# Designing a binder for the ABM domain-containing protein from Microbulbifer

Target sequence: MIYVLIEREIAPDMQSNYEQAARKLLNHAYRTVGFIEGQTYTAKENPLRRFTLSKWQSDLHWEHWYTSEERRGQMALLKPMLKEDERITILEAASE

Starting binder, the first working design: MSERERVRAIIRAAEGIEDADESDVEAFAALAERYRREGDEELARELEELLEALRRRIEERRQ

Backbone model:
């Protein structure tokens, strides 16, 4: 079981278009085998910074989604709406 | 990347989406209206052409 943190910054004036495209992308992820749950967050001090924390059954399930043609197609629309490339961090439970 | 380059990249990406739906149309319509209001007639026209193509694609898929 793993968590995936995705950090994005929306390009100026693209918030409405981003939200629509991101919602559609998230709907595809929800239907993907191995997806468990996800939540999206906004930085309180910068509304253009978005964070998605998702939970997946395994690295392999995440990688299959990440490299899927379905995700690639949706990301082709989303990527130009970003100020810079998204940052992805793969996480697992810490022993704390 | 300039704003014009960004919008044109979005248009090209949207032309490649096979499963476009009404929510995509609404989002691009809002963007076209914004550029029309700001006086960028060229970008507004390009977005309006995309909108026409998307609406036709959606209608054809229902038949």
């Amino acid at each position: 079981m793993i968590y995936v943190l995705i950090e994005r910054e929306i390009a100026p004036d693209m918030q409405s278009n981003y939200e629509q495209a991101a919602r559609k992308l998230l709907n595809h992820a929800y239907r993907t085998v191995g997806f468990i749950e996800g939540q999206t967050y906004t930085a309180k001090e910068n509304p253009l910074r978005r964070f998605t924390l998702s939970k997946w059954q395994s690295d392999l399930h995440w990688e299959h989604w990440y490299t899927s043609e379905e995700r690639r197609g949706q990301m082709a629309l989303l990527k130009p709406m970003l100020k810079e490339d998204e940052r992805i961090t793969i996480l697992e439970a810490a022993s704390e | 990347m300039s704003e014009r380059e960004r919008v044109r990249a979005i248009i090209r990406a949207a032309e490649g989406i096979e499963d476009a739906d009404e929510s995509d149309v609404e989002a691009f319509a809002a963007l076209a209206e914004r550029y029309r209001r700001e006086g960028d007639e060229e970008l507004a026209r390009e977005l309006e052409e995309l909108l026409e193509a998307l609406r036709r694609r959606i209608e054809e898929r229902r038949q």

Everything said here about structure or binding comes from a structure prediction model, not from a laboratory test.

## 1. I17L + A27M

In the binder, I17 sits in the loop between the first two helices and packs against the target's L77. A27, on the second helix, touches the target's Q20 and makes a backbone H-bond to N17. With respect to the target, would you kindly let me know whether the I17L + A27M mutant is predicted to be an improvement on the working design?

Yes, a plain improvement is predicted, and both mutations are carried forward. M27 now reaches the target's N17, Q20 and M81, while L17 makes only light contact with G73, Q74 and L77. R34 loses its salt bridge with the target's D13. The added nonpolar surface of M27 may outweigh that loss, but the pair is tested together, so neither mutation can claim the credit.

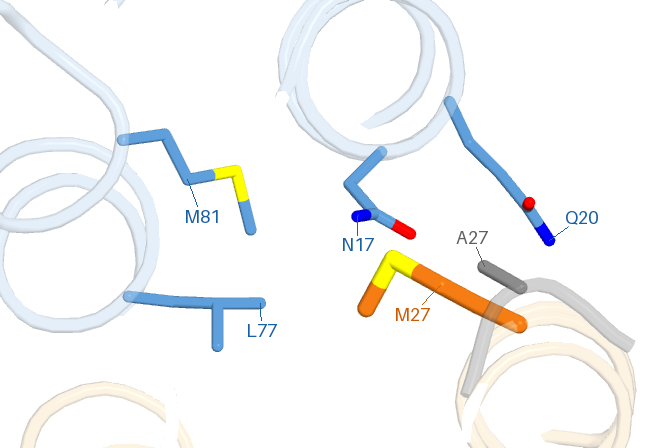
Close-up of A27M, with the old side chain in gray, the new one in orange and the target's N17, Q20, L77 and M81 in blue. Here and below, any dashes link polar atoms that lie close in one sampled model; the text counts only contacts that most of the models share.

## 2. M27I

M27 on the binder's second helix lies against the target's N17, Q20 and M81. How would you rate M27I: helps, hurts, or neutral?

It hurts, by a plain margin in the model, and M27 stays. I27 keeps Q20 and picks up A21, but loses N17 and M81. Isoleucine is shorter and branched, which probably limits its reach. New contacts from the binder's L17 to G73 and F28 to L77 don't make up the difference.

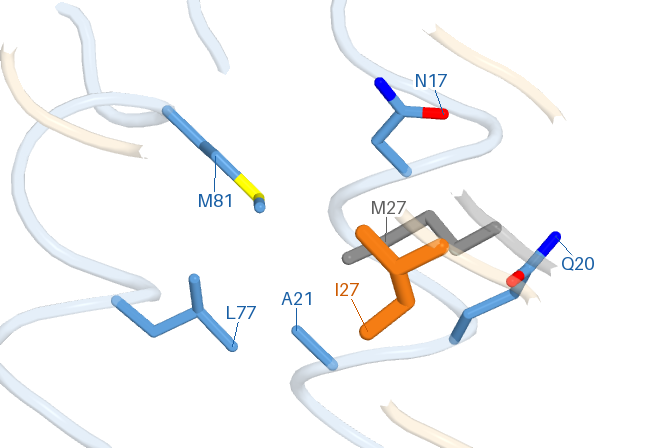
Close-up of M27I with the target's N17, Q20, A21, L77 and M81.

## 3. I10M

I10, on the binder's first helix, packs against the target's P80 and M81. Does I10M weaken predicted binding?

No, it strengthens it, and by a large margin in the prediction. M10 joins the working design. It keeps P80 and M81 and adds the target's L77, which the binder's F28 now touches as well; L31 loses its packing on N17. A longer, more flexible nonpolar side chain likely covers more of this greasy patch.

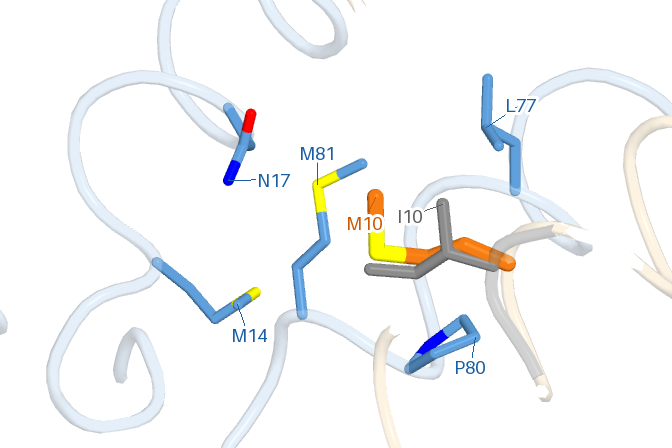
Close-up of I10M with the target's M14, N17, L77, P80 and M81.

## 4. M27L

In the working design, the binder's M27 touches the target's N17, Q20, L77 and M81. Would the M27L mutant hurt the binder's predicted grip on the target?

Yes, the model expects plainly weaker binding, so M27 is kept. L27 is still nonpolar, yet it makes only glancing contact with N17, Q20, A21 and M81. Leucine's shorter, branched side chain is the likely reason.

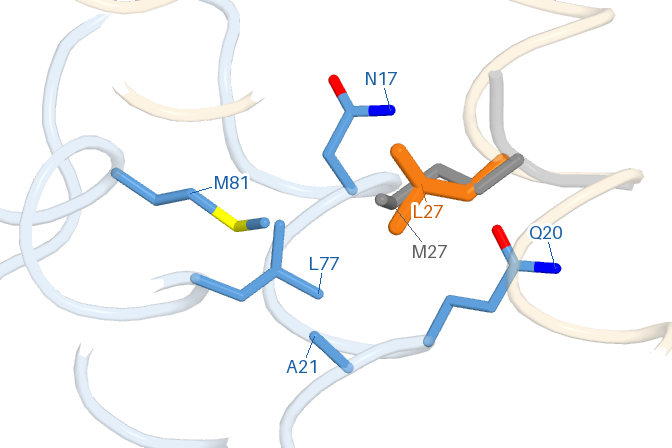
Close-up of M27L with the target's N17, Q20, A21, L77 and M81.

## 5. R6K

R6, on the binder's first helix, packs on the target's A11, M14 and P80, and its side chain H-bonds to the backbone of P80 and L82. Is the R6K mutant predicted to improve on the working design?

No, it is a large step backward in the prediction, and R6 stays. Oddly, K6 shows the same packing and the same H-bonds, and the binder's D19 even gains an H-bond to the target's H28. Charge is preserved too, so the contacts don't explain the drop.

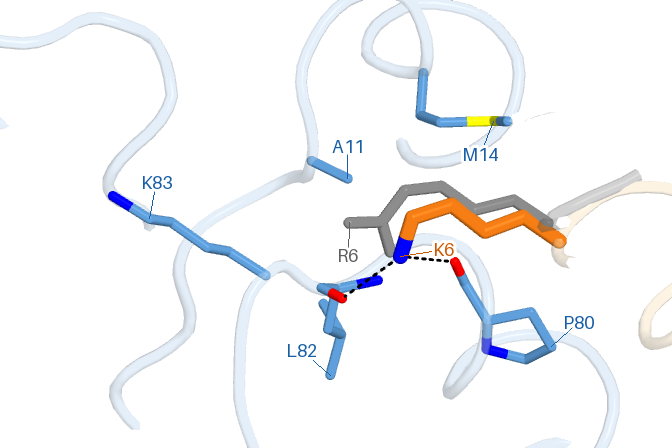
Close-up of R6K with the target's A11, M14, P80, L82 and K83.

## 6. M27A

This mutation puts the starting residue back at position 27, where the binder's M27 covers the target's N17, Q20, L77 and M81. Would you say M27A helps, hurts, or is neutral?

It hurts, plainly, according to the model, and the working design is unchanged. A27 touches only Q20. The binder's S23 gains an H-bond to Q20 and L31 packs on N17, but the lost nonpolar bulk probably costs more.

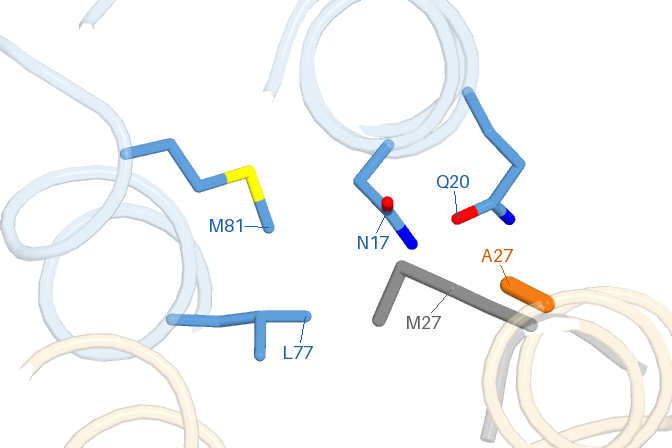
Close-up of M27A with the target's N17, Q20, L77 and M81.

## 7. L31A

L31, on the binder's second helix, sits at the edge of the interface and only grazes the target's N17. Does L31A weaken predicted binding?

Yes, it does, by a plain margin in the model, so L31 remains. A31 has no lasting contact with the target. The loss of nonpolar bulk may contribute, though so light a contact hardly accounts for the result alone.

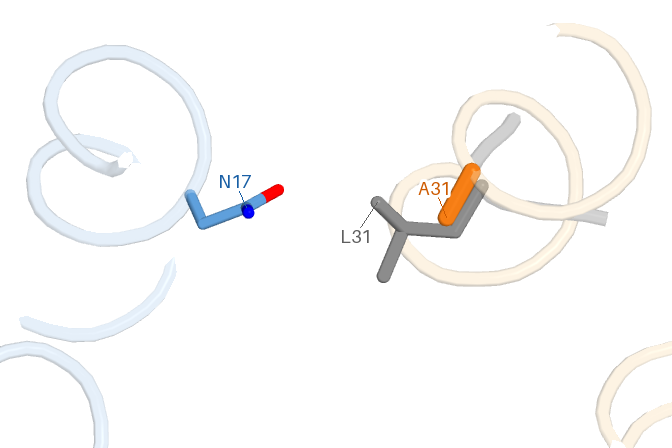
Close-up of L31A with the target's N17.

## 8. F28Y

F28, on the binder's second helix, packs against the target's L77. Would the F28Y mutant hurt the binder's predicted grip?

Yes, binding is expected to be much weaker, and F28 is retained. The model can't place this mutant reliably on the target, so there are no new contacts to read. Tyrosine keeps the aromatic ring but adds a polar hydroxyl, which may suit a spot beside a leucine poorly.

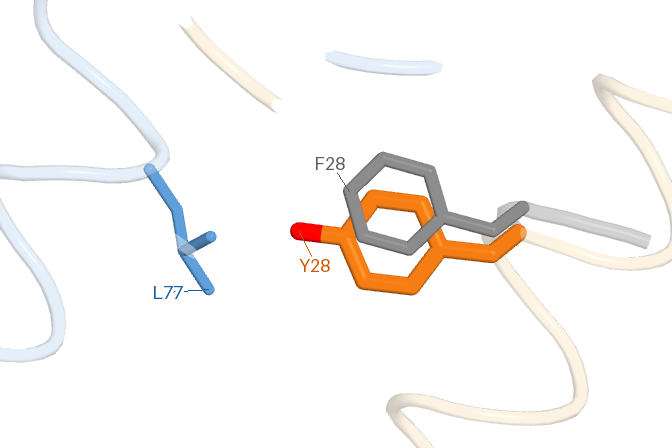
Close-up of F28Y with the target's L77.

## 9. M27Q

M27 of the binder packs on the target's N17, Q20, L77 and M81. Q27 would be similar in length but polar. Is the M27Q mutant predicted to be an improvement?

No, it is a plain step backward in the model, and M27 stays. Q27 gains an H-bond to N17 and still packs on N17 and Q20, but contact with L77 and M81 disappears. One H-bond seems not to repay the lost nonpolar contact.

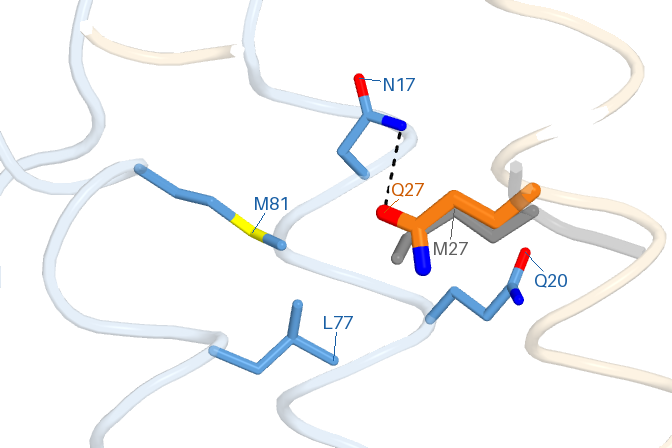
Close-up of M27Q with the target's N17, Q20, L77 and M81.

## 10. F28I

The binder's F28 packs on the target's L77, and this mutation swaps its ring for a smaller, branched nonpolar side chain. What is the rating for F28I: helps, hurts, or neutral?

It hurts, and the predicted loss is large; F28 is kept. Again the model finds no dependable placement, so the contacts can't be compared. I27's counterpart here, I28, is greasy but lacks the aromatic ring and its size, which may be what is missed.

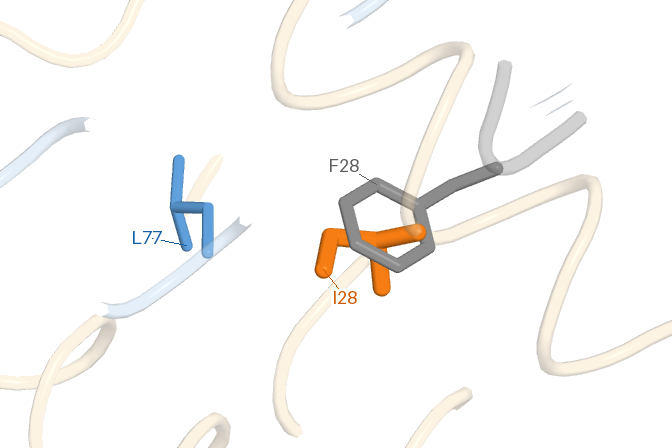
Close-up of F28I with the target's L77.

## 11. R6M + L17E

The binder's R6 packs on the target's A11, M14 and P80 and H-bonds through its side chain to the backbone of P80 and L82. L17, in the loop, packs on G73. Does R6M + L17E weaken predicted binding?

Yes, by a large margin in the model, and neither mutation is kept. The mutant has no trustworthy pose. M6 gives up a positive charge and H-bonding ability, and E17 puts a charge where a nonpolar side chain was. Either could be to blame; the pair can't be separated.

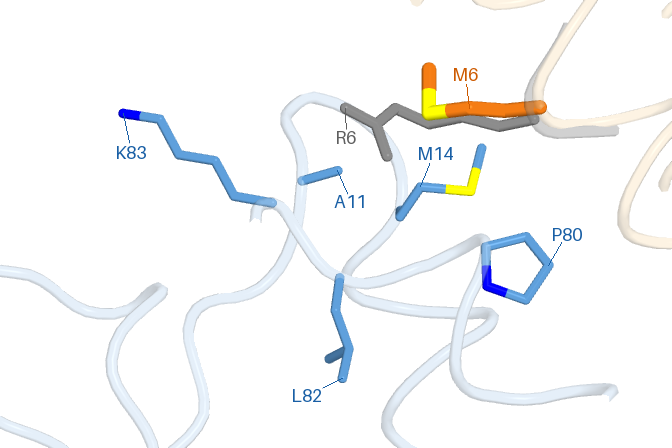
Close-up of R6M, the mutant laid onto the earlier design's pose, with the target's A11, M14, P80, L82 and K83.

## 12. D21Y

D21, in the binder's loop, forms a salt bridge with the target's K24. Would the D21Y mutant hurt the predicted grip on the target?

Yes, plainly weaker binding is expected, so D21 stays. Y21 packs on K24 and H28, but the salt bridge is gone, as is the backbone H-bond from the binder's S23 to Q20. Losing a negative charge beside a lysine is the likely cost.

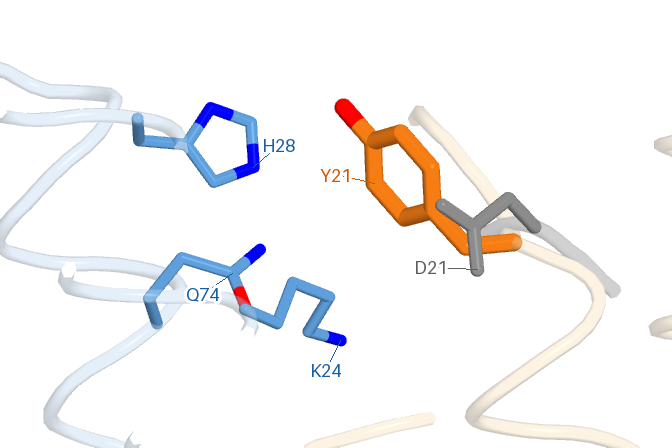
Close-up of D21Y with the target's K24, H28 and Q74.

## 13. L17A

The binder's L17 rests on the target's G73. With this side chain cut short, is the L17A mutant predicted to improve on the working design?

No, the model shows a plain step backward, and L17 remains. A17 keeps no stable contact with the target, so the lost nonpolar bulk probably matters.

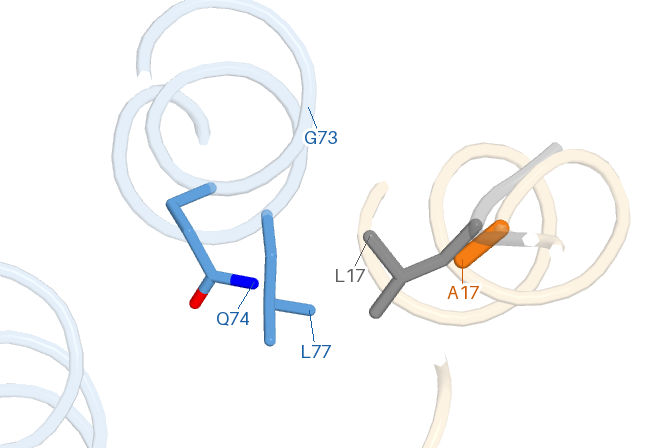
Close-up of L17A with the target's G73, Q74 and L77.

## 14. D24E

D24, on the binder's second helix, makes a salt bridge with the target's K24. Glutamate carries the same charge on a longer side chain. Does D24E help, hurt, or stay neutral?

It helps, plainly, in the prediction, and E24 enters the working design. The salt bridge to K24 persists, and E24 now also packs on K24 and L77. The extra length likely adds contact without giving up the charge.

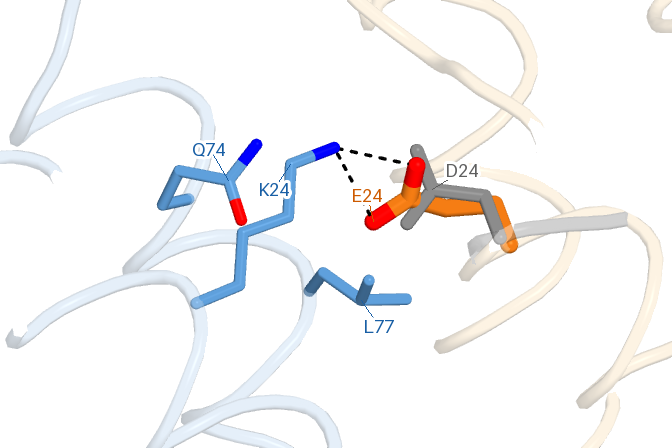
Close-up of D24E with the target's K24, Q74 and L77.

## 15. R6P + A13I

R6 packs on the target's A11 and M14 and H-bonds to the backbone of P80 and L82. A13, also on the binder's first helix, packs on A76 and L77. Does R6P + A13I weaken predicted binding?

Yes, by a large margin in the model, and both mutations are dropped. No reliable pose emerges. Proline removes the charge and tends to disrupt helices, while isoleucine adds bulk at A13; which one does the harm remains open.

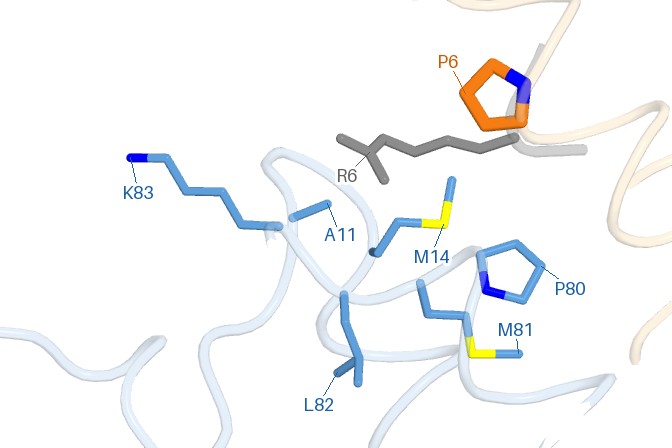
Close-up of R6P, the mutant laid onto the earlier design's pose, with the target's A11, M14, P80, M81, L82 and K83.

## 16. A20W

A20, in the binder's loop, only brushes the target's K24. Would the A20W mutant hurt the binder's predicted grip?

Yes, much weaker binding is expected, and A20 stays. W20 does pack on the target's L77, but M10 loses its contact with N17. So large a side chain may disturb its neighbors.

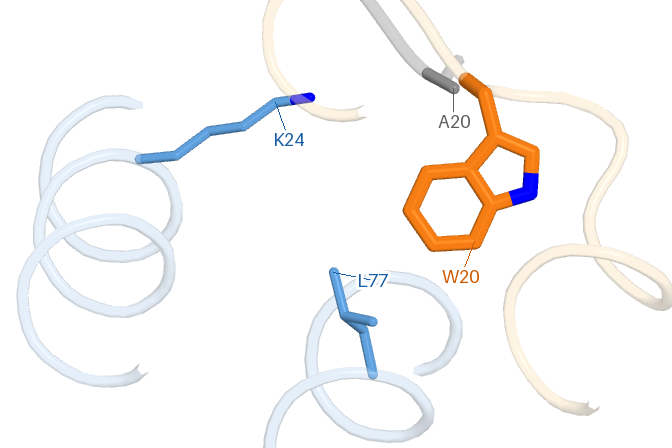
Close-up of A20W with the target's K24 and L77.

## 17. A9M

A9, on the binder's first helix, packs on the target's P80. Is the A9M mutant predicted to be an improvement on the working design?

No, it comes out roughly equal in the model, so A9 is kept. M9 still packs on P80, and the binder's R6 now touches P80 too. The extra length seems to find little new surface.

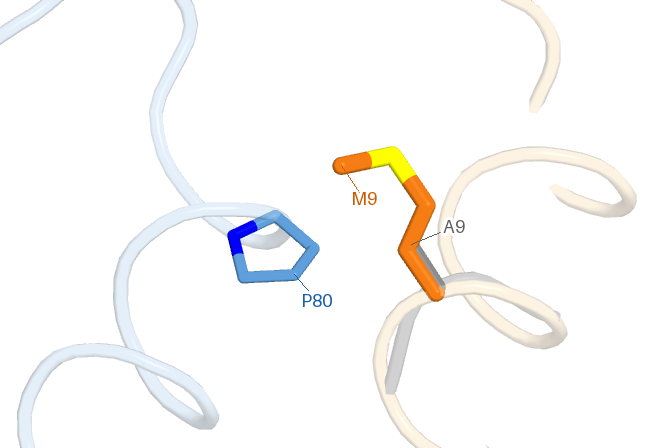
Close-up of A9M with the target's P80.

## What does this target want from a binder?

The best design overall carries I10M, I17L, D24E and A27M, and is predicted to bind far better than the start.

Final binder: MSERERVRAMIRAAEGLEDADESEVEMFAALAERYRREGDEELARELEELLEALRRRIEERRQ

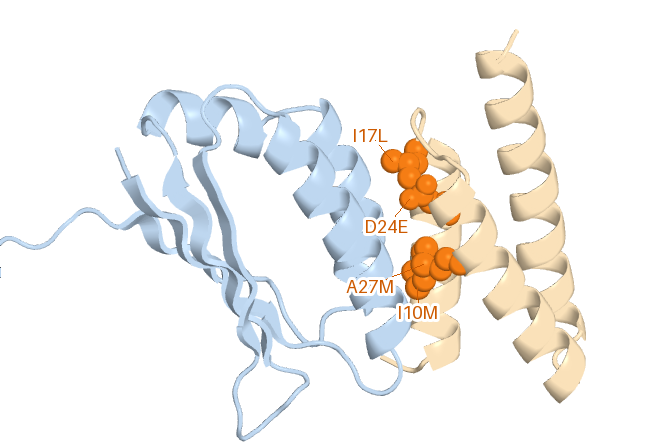
The whole final complex, with the target in pale blue, the binder in pale orange and the side chains that differ from the start as orange spheres.

The predictions favor a nonpolar core facing the target's L77, P80 and M81. Position 10 gains from methionine's length. Position 27 also favors methionine: isoleucine, leucine, alanine and glutamine all fare worse there. Position 28 wants phenylalanine, since neither tyrosine nor isoleucine replaces it. Leucine beats alanine at 17, though its advantage over the original isoleucine is never tested alone. Leucine is also worth keeping at 31.

Around the target's K24, negative charge is favored: aspartate at 21, and glutamate rather than aspartate at 24. Position 6 favors arginine. Even lysine is predicted to do much worse, for reasons the contacts don't show; methionine and proline fail there only alongside other mutations.

What should be avoided? Tryptophan at 20, and trading nonpolar contact at 27 for a single H-bond. Size alone is no guide: methionine helps at 10 but changes little at 9. The doubts about L17E and A13I remain, because each is tried only with a change at R6.